Q: The target is the twitching motility protein PilT from Bacillota, possibly a single domain of it, and the binder is a 65-residue minibinder.
Target sequence: MIKLIIGNEGTGKTKRLLDAANNAVADAKGHIVYLDKSGRHMFEINNKVRLIDVSEFGFHTSDEFFGFVNGIISQDRDIEQFYFDSFKKLANIEVSDLDVILKKFDEISSKYNISFFIAMSAEEKDIPDCYKDQIIR
Starting binder sequence: QMSLEEVLEHAAKLAELLASWARKYKGGKMSKEEAFSNGLGSFKALASILIQKWLKEELEKEKKQ

Predicted complex (target, then binder):
């Protein structure tokens, strides 16, 4: 499944994402991955959550980002939850690209039985209709 | 220290993923540019994993010294 945390900048999306990842540790049967572009949150996250800081890599296209995520999954088949902070910046996309990229992530979510939690600056109107029910209040 | 078996296992998993991108290209389901970009991302993922494992091992050695 995919879950979305959206809102304007400064609305607490990152804190909500971090809290969700940290709270998942107690009941997790597999691995939890948190992907962040800056690494600035390493002291706020439970050490059982696998923080991946991609500030050193940079992705030129969303295809490269998608290949990266598939690469992480291929190396750890025990991943059950995947958290993305600042998703538009991570994937190098605009909101007009969400229809395509969310469908690609939805496919691998079903294929690998992985839950994706996605935080990004967006309004509800920017979200494809088929994913609006996945927005977390 | 990462064992030879671990390195070969990581390499085998990456090889399988790269082959899957290539098959999508050969089957007409993915462009050459898309397959290359996906592959580059997959290489970066393995690099990220190996670097993180190496750093953890170096930190553990320092604690024991």
């Amino acid at each position: 499944m995919i879950k979305l945390i959206i809102g304007n900048e400064g609305t607490g999306k990152t804190k909500r994402l971090l809290d969700a990842a940290n709270n998942a540790v107690a009941d997790a049967k597999g691995h939890i991955v948190y992907l962040d572009k800056s690494g600035r949150h390493m002291f706020e996250i439970n050490n059982k959550v696998r923080l991946i800081d991609v500030s050193e890599f940079g992705f030129h296209t969303s295809d490269e980002f998608f290949g990266f995520v598939n690469g992480i999954i291929s190396q750890d088949r025990d991943i059950e939850q995947f958290y993305f902070d600042s998703f538009k910046k991570l994937a190098n996309i605009e909101v007009s690209d969400l229809d395509v990229i969310l469908k690609k992530f939805d496919e691998i979510s079903s294929k690998y039985n992985i839950s994706f939690f996605i935080a990004m600056s967006a309004e509800e109107k920017d979200i494809p209709d088929c994913y609006k029910d996945q927005i977390i209040r | 220290q990462m064992s030879l078996e671990e390195v070969l296992e990581h390499a085998a998993k990456l090889a399988e993923l790269l082959a899957s991108w290539a098959r999508k290209y050969k089957g007409g389901k993915m462009s050459k540019e898309e397959a290359f970009s996906n592959g580059l991302g997959s290489f970066k993922a393995l690099a990220s994993i190996l670097i993180q494992k190496w750093l953890k091992e170096e930190l553990e050695k320092e604690k024991k010294q």
The structures and outcomes discussed here are all computed; no experiment has yet tested any of these effects. The first round combines two substitutions in the binder's second helix, Ser42 to Gln and Ala45 to Met. Ser42 hydrogen-bonds to the target's Gly67 backbone through both its side chain and its own backbone, while Ala45 rests on the target's Phe68, Gly71 and Ile72. What happens?

A: Predicted affinity is far lower, so the starting design remains the current lead. The variant has no reliable predicted placement on the target, so there are no new contacts to read. Both new side chains are larger, and crowding is a plausible cause, but the two effects can't be separated.

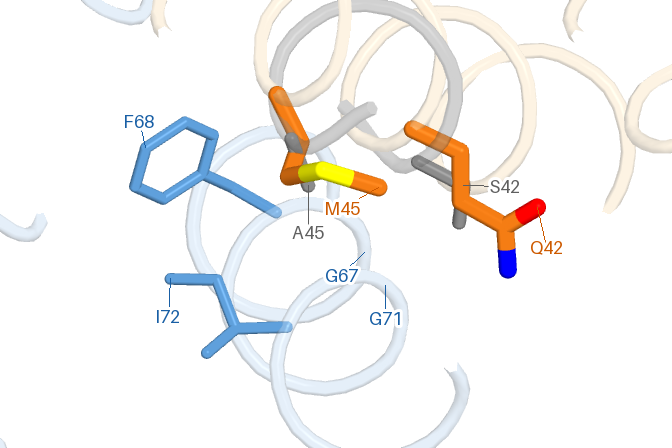
Binder substitutions Ser42 to Gln and Ala45 to Met beside target Gly67, Phe68, Gly71 and Ile72, with old side chains gray, new ones orange and target residues blue. Each close-up shows one of several predicted models, with close polar atoms joined by dashes; the text counts only contacts that most of the models share.

Q: The next round has four: Leu17 to Arg, Glu34 to Asp, Leu40 to Tyr and Gly41 to Ala. Leu17, in helix 1, lies against the target's Asn70 and Ser74. In helix 2, Glu34 pairs with the target's Lys104 while sitting near its Asp63, Leu40 covers Glu64, and Gly41 only grazes the surface. Does this help?

A: The set is predicted to destabilize the complex strongly, and the current lead stays. Again the model can't settle on a binding pose. Arginine puts charge where a greasy side chain sat, and aspartate is a shorter partner for Lys104; either could contribute, but no single change can be blamed.

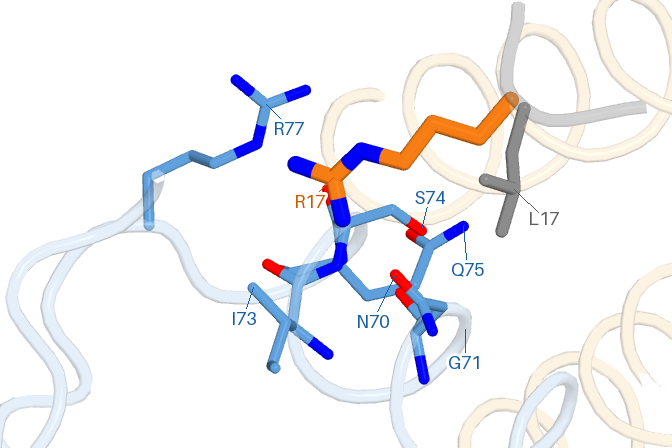
Binder Leu17 to Arg, laid onto the earlier design's pose, near target Asn70, Gly71, Ile73, Ser74, Gln75 and Arg77.

Q: Now Leu14 to Thr, Ser31 to Thr, Asn38 to Gln and Ser42 to Ala. Leu14 is at the edge of the target's Gln75, Ser31 is in the loop away from the target, Asn38 touches Gly67, and Ser42 has the two hydrogen bonds to Gly67. What does the swap do?

A: There is a predicted gain, and this variant becomes the current lead. Gln38 now reaches the target's Asp63 and Phe66 as well as Gly67, and Thr14 hydrogen-bonds to Gln75. Ala42 gives up both hydrogen bonds and keeps only light contact. The longer Gln38 probably helps offset that loss, though the four changes are not isolated.

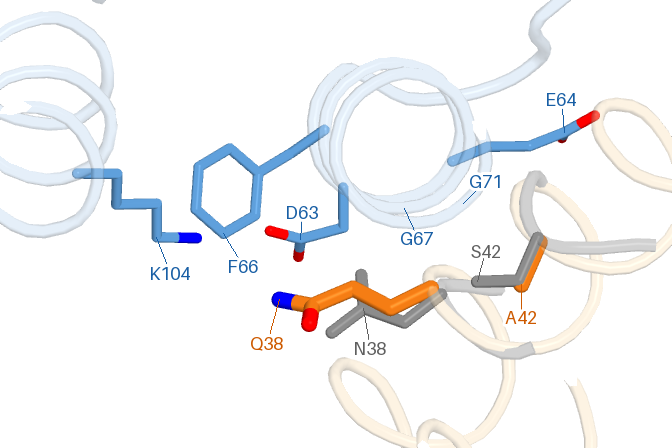
Binder Asn38 to Gln and Ser42 to Ala near target Asp63, Glu64, Phe66, Gly67, Gly71 and Lys104.

Q: This round tries Glu34 to Asp, Ser37 to Thr, Gln38 to Leu and Ile49 to Phe. Glu34 still pairs with the target's Lys104, Ser37 touches Asp63, Gln38 spans Asp63, Phe66 and Gly67, and Ile49 lies on Ile72 and Gln75. Where does affinity go?

A: Down, with a large predicted loss; the current lead is kept. No dependable pose emerges. Leucine removes a polar side chain beside the charged Asp63, which may matter, but three other substitutions share the result.

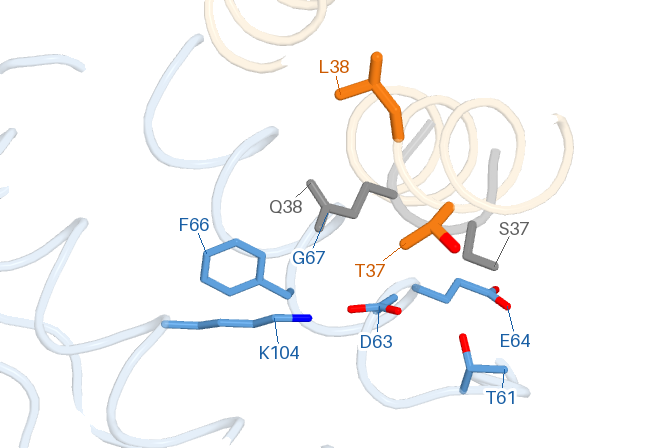
Binder Gln38 to Leu and Ser37 to Thr, laid onto the earlier design's pose, near target Thr61, Asp63, Glu64, Phe66, Gly67 and Lys104.

Q: Two substitutions meet at the target's Gln75: His10 to Tyr from helix 1 and Ile49 to Thr from helix 2. His10 hydrogen-bonds to Gln75 through backbone and side chain; Ile49 packs against Gln75 and Ile72. Is the exchange worthwhile?

A: The pair is predicted to stabilize the complex and becomes the current lead. Tyr10 keeps its packing on Gln75 but loses the hydrogen bonds. Thr49 gains hydrogen bonds to the target's Arg50 and Gln75, and Ala45's backbone now bonds to Gln75 too. A small polar side chain likely suits these polar neighbors better than isoleucine.

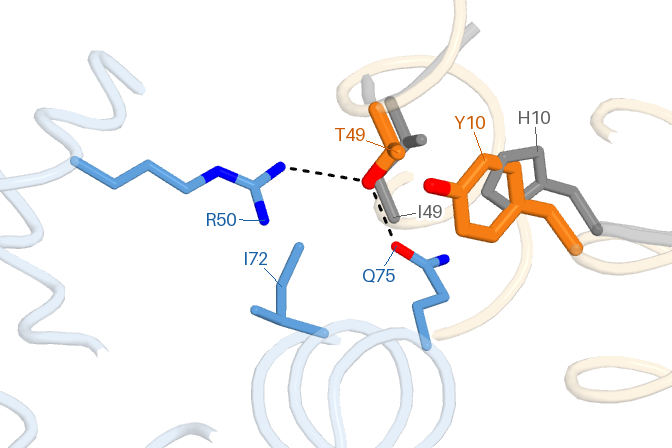
Binder Ile49 to Thr and His10 to Tyr around target Arg50, Ile72 and Gln75.

Q: Next come Lys13 to Glu, Glu34 to His, Ala42 to Leu and Ala45 to Phe. Lys13 lies along the target's Ser74 and Gln75, Glu34 pairs with Lys104, Ala42 sits lightly by Gly67, Phe68 and Gly71, and Ala45 is against Phe68, Gly71 and Ile72. Can the surface take them?

A: Predicted affinity falls sharply, and the current lead stands. The interface is not confidently predicted. Two alanines facing the target have become bulky, so crowding is again a reasonable suspicion, alongside the lost charge pairing at 34.

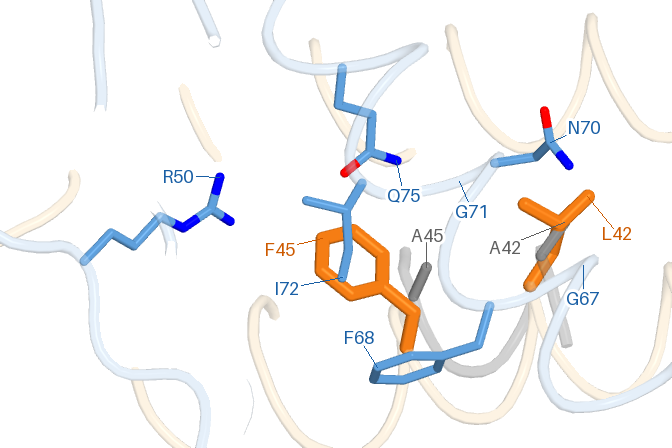
Binder Ala45 to Phe and Ala42 to Leu near target Arg50, Gly67, Phe68, Asn70, Gly71, Ile72 and Gln75.

Q: Consider Lys13 to Arg, Gln38 to Glu, Lys44 to Ile and Lys56 to Glu. Lys13 packs on Ser74 and Gln75, and Gln38 on Asp63, Phe66 and Gly67. Lys44 touches the target's Phe57 and Phe68, hydrogen-bonds to the Gly58 backbone and pairs with Glu64. Lys56 has no steady contact. What is the verdict?

A: A large predicted loss, leaving the current lead in place. The model gives no trustworthy arrangement of the two chains. Glu38 would bring negative charge to the target's Asp63, a likely problem, but the result belongs to the whole set.

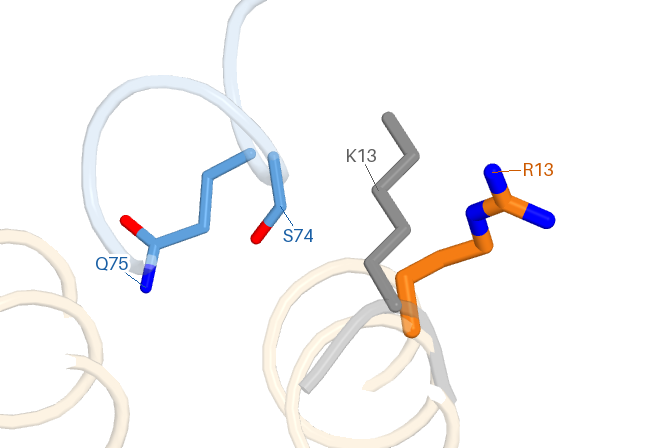
Binder Lys13 to Arg, laid onto the earlier design's pose, near target Ser74 and Gln75.

Q: Another foursome: Leu17 to Thr, Gly41 to Asn, Ala45 to Met and Leu46 to Lys. Leu17 now packs on the target's Asn70, Gly41 skims Glu64, Gly67 and Phe68, Ala45 covers Phe68, Gly71 and Ile72, and Leu46 brushes Gln75. Better or worse?

A: The complex is predicted to be strongly destabilized, so nothing carries forward. Its binding mode is left unresolved. Threonine offers less greasy surface than leucine, and methionine is bulkier than alanine; both are possible contributors, neither proven.

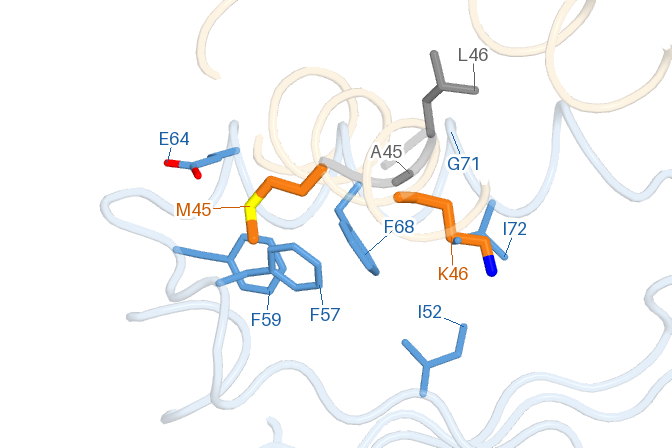
Binder Leu46 to Lys and Ala45 to Met, laid onto the earlier design's pose, near target Ile52, Phe57, Phe59, Glu64, Phe68, Gly71 and Ile72.

Q: Here Gly39 goes to Ala, Lys44 to Ile and Ser48 to Tyr. Gly39 has no steady contact. Lys44 has its phenylalanine contacts, its Gly58 hydrogen bond and its Glu64 salt bridge, while Ser48 lies against Phe57 and Phe68. What follows?

A: Predicted affinity is higher, and the trio becomes the current lead. Ile44 loses the salt bridge and hydrogen bond yet still packs on Phe57, Glu64 and Phe68. Tyr48 covers Ile52 and Phe57 and hydrogen-bonds to the Asp53 backbone. More greasy and aromatic surface beside the target's phenylalanines is the likely benefit, shared among the changes.

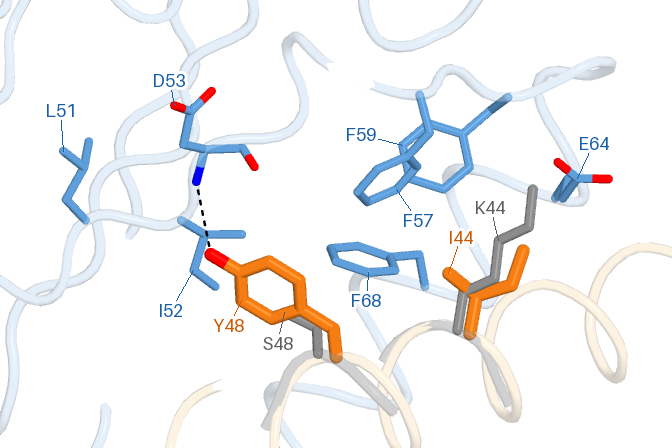
Binder Lys44 to Ile and Ser48 to Tyr near target Leu51, Ile52, Asp53, Phe57, Phe59, Glu64 and Phe68.

Q: A smaller round: only Leu17 to Thr and Ala45 to Met. Leu17 packs on Asn70; Ala45 packs on Phe68, Gly71 and Ile72, with its backbone bonded to Gln75. How does this pair fare?

A: It brings a large predicted loss, and the current lead is unchanged. No firm pose is predicted. With only two substitutions, the suspicion narrows to less greasy surface at 17, extra bulk at 45, or both.

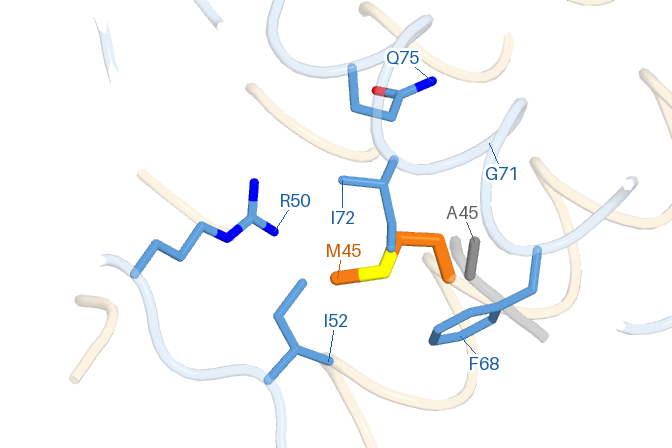
Binder Ala45 to Met near target Arg50, Ile52, Phe68, Gly71, Ile72 and Gln75.

Q: The same two positions again, now Leu17 to Tyr and Ala45 to Val, with the same starting contacts on Asn70 and around Phe68, Gly71 and Ile72. Does a ring at 17 with a smaller step up at 45 work?

A: Predicted affinity is again far lower; the current lead holds. The pose is too uncertain to interpret. Valine is only modestly larger than alanine, so space at 45 may be tight, but the tyrosine could equally be responsible.

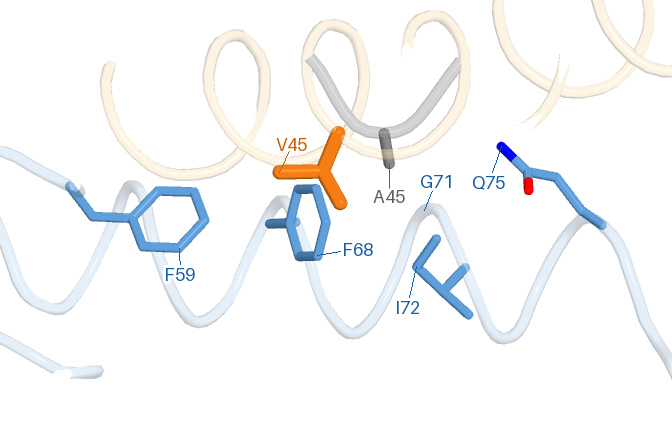
Binder Ala45 to Val, laid onto the earlier design's pose, near target Phe59, Phe68, Gly71, Ile72 and Gln75.

Q: Both substitutions are in helix 1 this time: Tyr10 to Ile and Leu17 to Ile. Tyr10 packs on the target's Gln75 and Leu17 on Asn70. Is isoleucine a fair replacement?

A: Not by the predictions: the complex is strongly destabilized, and the current lead stays. Ile10 still touches Gln75, but Ile17 moves from Asn70 to Ser74. Ile44 also loses its contact with Glu64. Losing the aromatic ring at 10 may hurt, though these modest contact changes don't fully explain so large a drop.

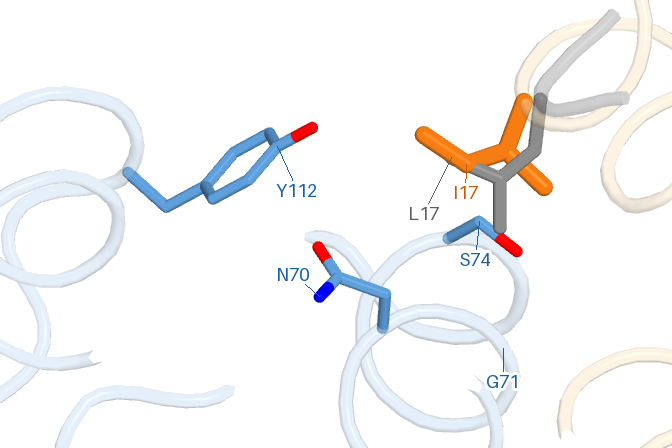
Binder Leu17 to Ile near target Asn70, Gly71, Ser74 and Tyr112.

Q: Now Lys13 to Arg, Glu16 to Asp, Ser37 to Asn and Leu46 to Phe. Lys13 packs on Ser74, Ser37 on Asp63, Leu46 barely reaches Gln75, and Glu16 has no steady contact. What changes?

A: There is a predicted loss, plain but not among the largest, and the current lead remains. Arg13 gains hydrogen bonds to the backbone of Ser74 and Gln75, but comes close to the target's Arg77. That like-charge approach may cost something. Asn37 and Phe46 keep much the same contacts as before.

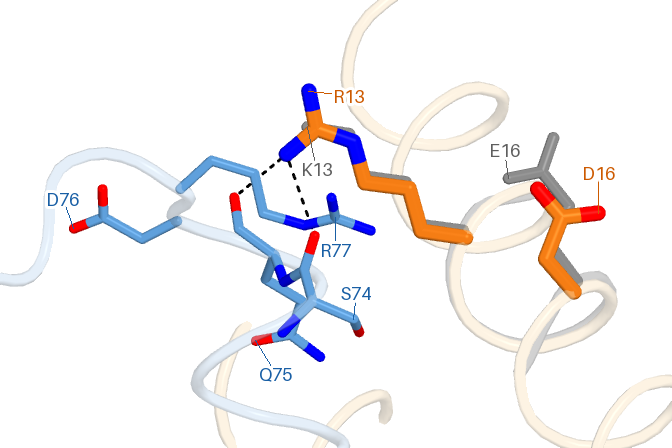
Binder Lys13 to Arg and Glu16 to Asp near target Ser74, Gln75, Asp76 and Arg77.

Q: Charges flip in this round: Lys13 to Glu and Glu34 to Lys, with Leu17 to Tyr. Lys13 touches Ser74, Leu17 touches Asn70, and Glu34 pairs with Lys104 while lying near Asp63. What does the reversal do?

A: Predicted affinity drops a long way, and the current lead is retained. Lys34 now faces the target's Lys104, replacing attraction with likely repulsion. Tyr17 still packs on Asn70, but Trp21 loses its contacts with Gly67 and Asn70. The three changes remain entangled.

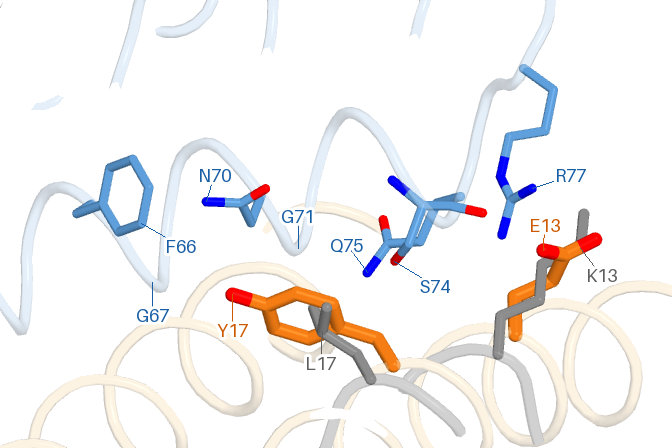
Binder Leu17 to Tyr and Lys13 to Glu near target Phe66, Gly67, Asn70, Gly71, Ser74, Gln75 and Arg77.

Q: Try Leu17 to Ser, Glu34 to Gln and Gln38 to Arg. Leu17 packs on Asn70, Glu34 makes the Lys104 salt bridge, and Gln38 covers Asp63, Phe66 and Gly67 while hydrogen-bonding to Lys104. Does arginine find a partner in Asp63?

A: No such pairing can be claimed. The set is predicted to destabilize the complex greatly, without a credible pose, and the current lead stays. Arg38 would also bring positive charge near Lys104, one possible penalty; the small, polar Ser17 is another.

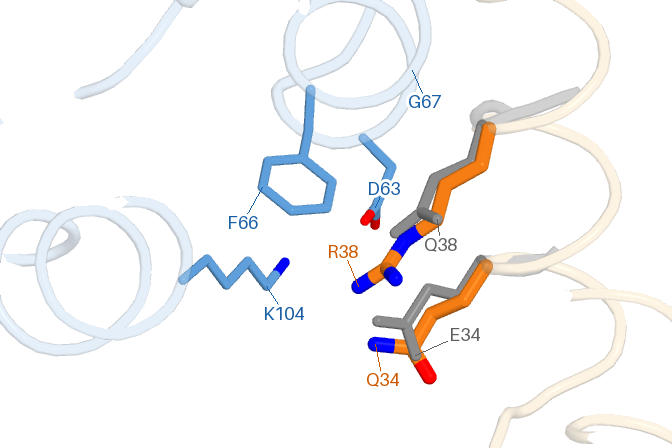
Binder Gln38 to Arg and Glu34 to Gln near target Asp63, Phe66, Gly67 and Lys104.

Q: Two helix 2 substitutions follow: Ala42 to Phe and Ile44 to Glu. Ala42 lightly meets Gly67, Phe68 and Gly71; Ile44 packs on Phe57, Glu64 and Phe68. What is predicted?

A: A large loss, so the current lead is kept. Phe42 packs on Asn70, Gly71 and Ser74, and its backbone bonds to Gly67's, but Leu17 and Trp21 lose their contacts with Asn70. Glu44 abandons the phenylalanines and sits near the like-charged Glu64. Bulk at 42 and charge at 44 both look unfavorable.

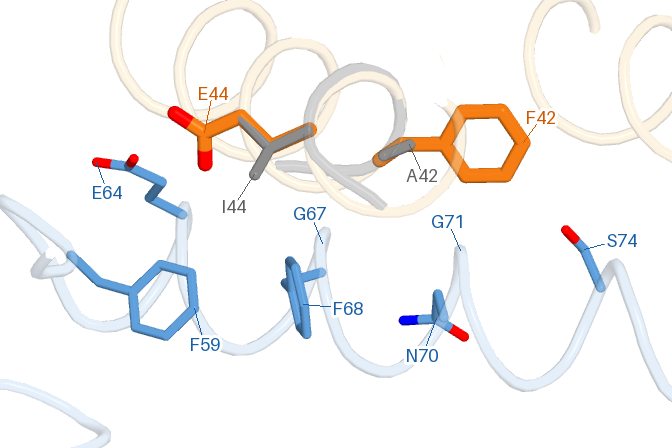
Binder Ala42 to Phe and Ile44 to Glu near target Phe59, Glu64, Gly67, Phe68, Asn70, Gly71 and Ser74.

Q: This round has Met2 to Phe, Ser37 to Asn, Leu40 to Ile and Gln52 to Glu. Met2 and Gln52 have no steady contact, Ser37 packs on Asp63, and Leu40 packs on Glu64. Where does it land?

A: Predicted affinity is higher, and this becomes the current lead. Glu52 forms a salt bridge with the target's Arg50, the clearest new contact and a likely contributor. Asn37 and Ile40 hold their predecessors' places, and Phe2 stays clear of the target. Gln38's hydrogen bond to Lys104 and Ile44's contact with Glu64 disappear.

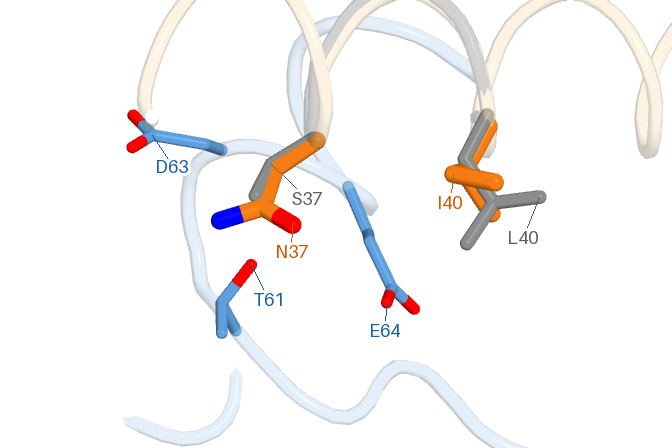
Binder Ser37 to Asn and Leu40 to Ile near target Thr61, Asp63 and Glu64.

Q: Next, Lys13 to Asn, Gly27 to Glu and Glu34 to Gln. Lys13 packs on Ser74 and Gln75, Gly27 is off the interface, and Glu34 has its salt bridge with Lys104 and its awkward closeness to Asp63. Which way does it tip?

A: Neither way: predicted affinity is essentially unchanged, and the current lead is kept. Asn13 hydrogen-bonds to the Ser74 backbone. Gln34 loses the salt bridge but also the like-charge clash with Asp63, so those effects may roughly cancel.

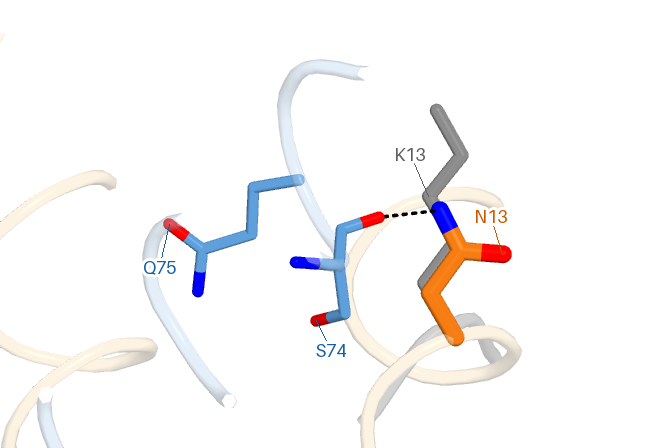
Binder Lys13 to Asn near target Ser74 and Gln75.

Q: And Leu17 to Phe, Glu34 to Ala, Ala45 to Arg and Thr49 to Ile? Leu17 packs on Asn70, Glu34 pairs with Lys104, Ala45 nestles by Phe68, Gly71 and Ile72, and Thr49 hydrogen-bonds to Arg50 and Gln75.

A: A large predicted loss, with no confident interface; the current lead stands. Arginine is long and charged where a small alanine sat, and Ile49 cannot make threonine's side-chain hydrogen bonds. Either may contribute, as may the other two.

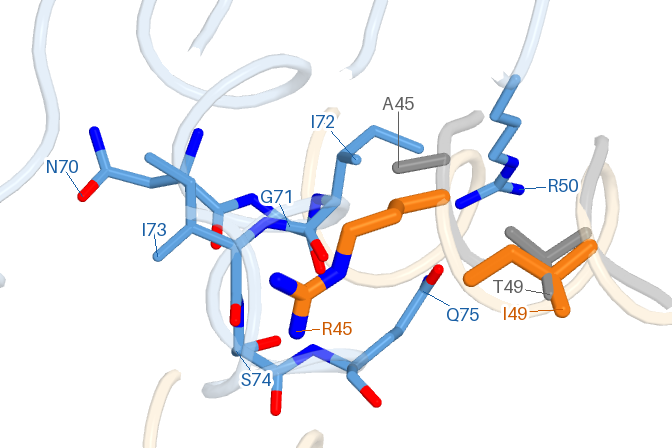
Binder Ala45 to Arg and Thr49 to Ile, laid onto the earlier design's pose, near target Arg50, Asn70, Gly71, Ile72, Ile73, Ser74 and Gln75.

Q: Which design finishes as the best?

A: The one carrying Phe2, Asn37, Ile40 and Glu52 on top of the earlier accepted substitutions. Its predicted affinity is far higher than the starting design's, though whether it really binds is unknown.
Final binder sequence: QFSLEEVLEYAAKTAELLASWARKYKGGKMTKEEAFNQAIGAFIALAYTLIEKWLKEELEKEKKQ

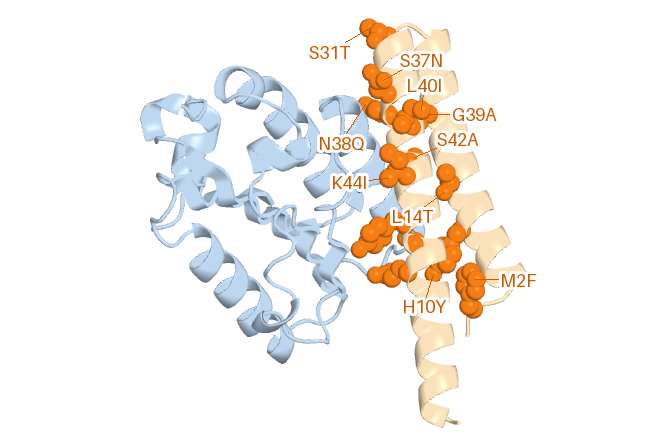
The whole final complex, target pale blue and binder pale orange, with side chains that differ from the start shown as orange spheres.

Q: What, then, does this target want from a binder?

A: The predictions favor two helices with distinct jobs. In helix 1, Tyr10 covers the target's Gln75, and Leu17 and Trp21 pack around Asn70. Every replacement tried at 17 comes with a large predicted loss, but always alongside other changes, so keeping leucine is the cautious choice. Position 13 tolerates Asn in one combination; Arg and Glu appear only in losing ones.

In helix 2, the predictions favor small residues at 42 and 45, where the target's Gly67, Phe68 and Gly71 lie close. Larger side chains there always accompany large losses, though never alone. Ile44 and Tyr48 suit the phenylalanine-rich patch, and acid at 44 is best avoided. Gln38 suits the mixed surface of Asp63, Phe66 and Gly67 better than the Leu, Glu or Arg combinations tried.

At the polar edges, Thr49 can hydrogen-bond to Arg50 and Gln75, and Glu52 can pair with Arg50. Glu34 pairs with Lys104 but sits near Asp63; Gln is neutral in one set and part of a large loss in another, while the Lys set fares badly. Overall, the predictions favor matching charge, keeping the tight spots small, and putting greasy or aromatic side chains beside the target's phenylalanines.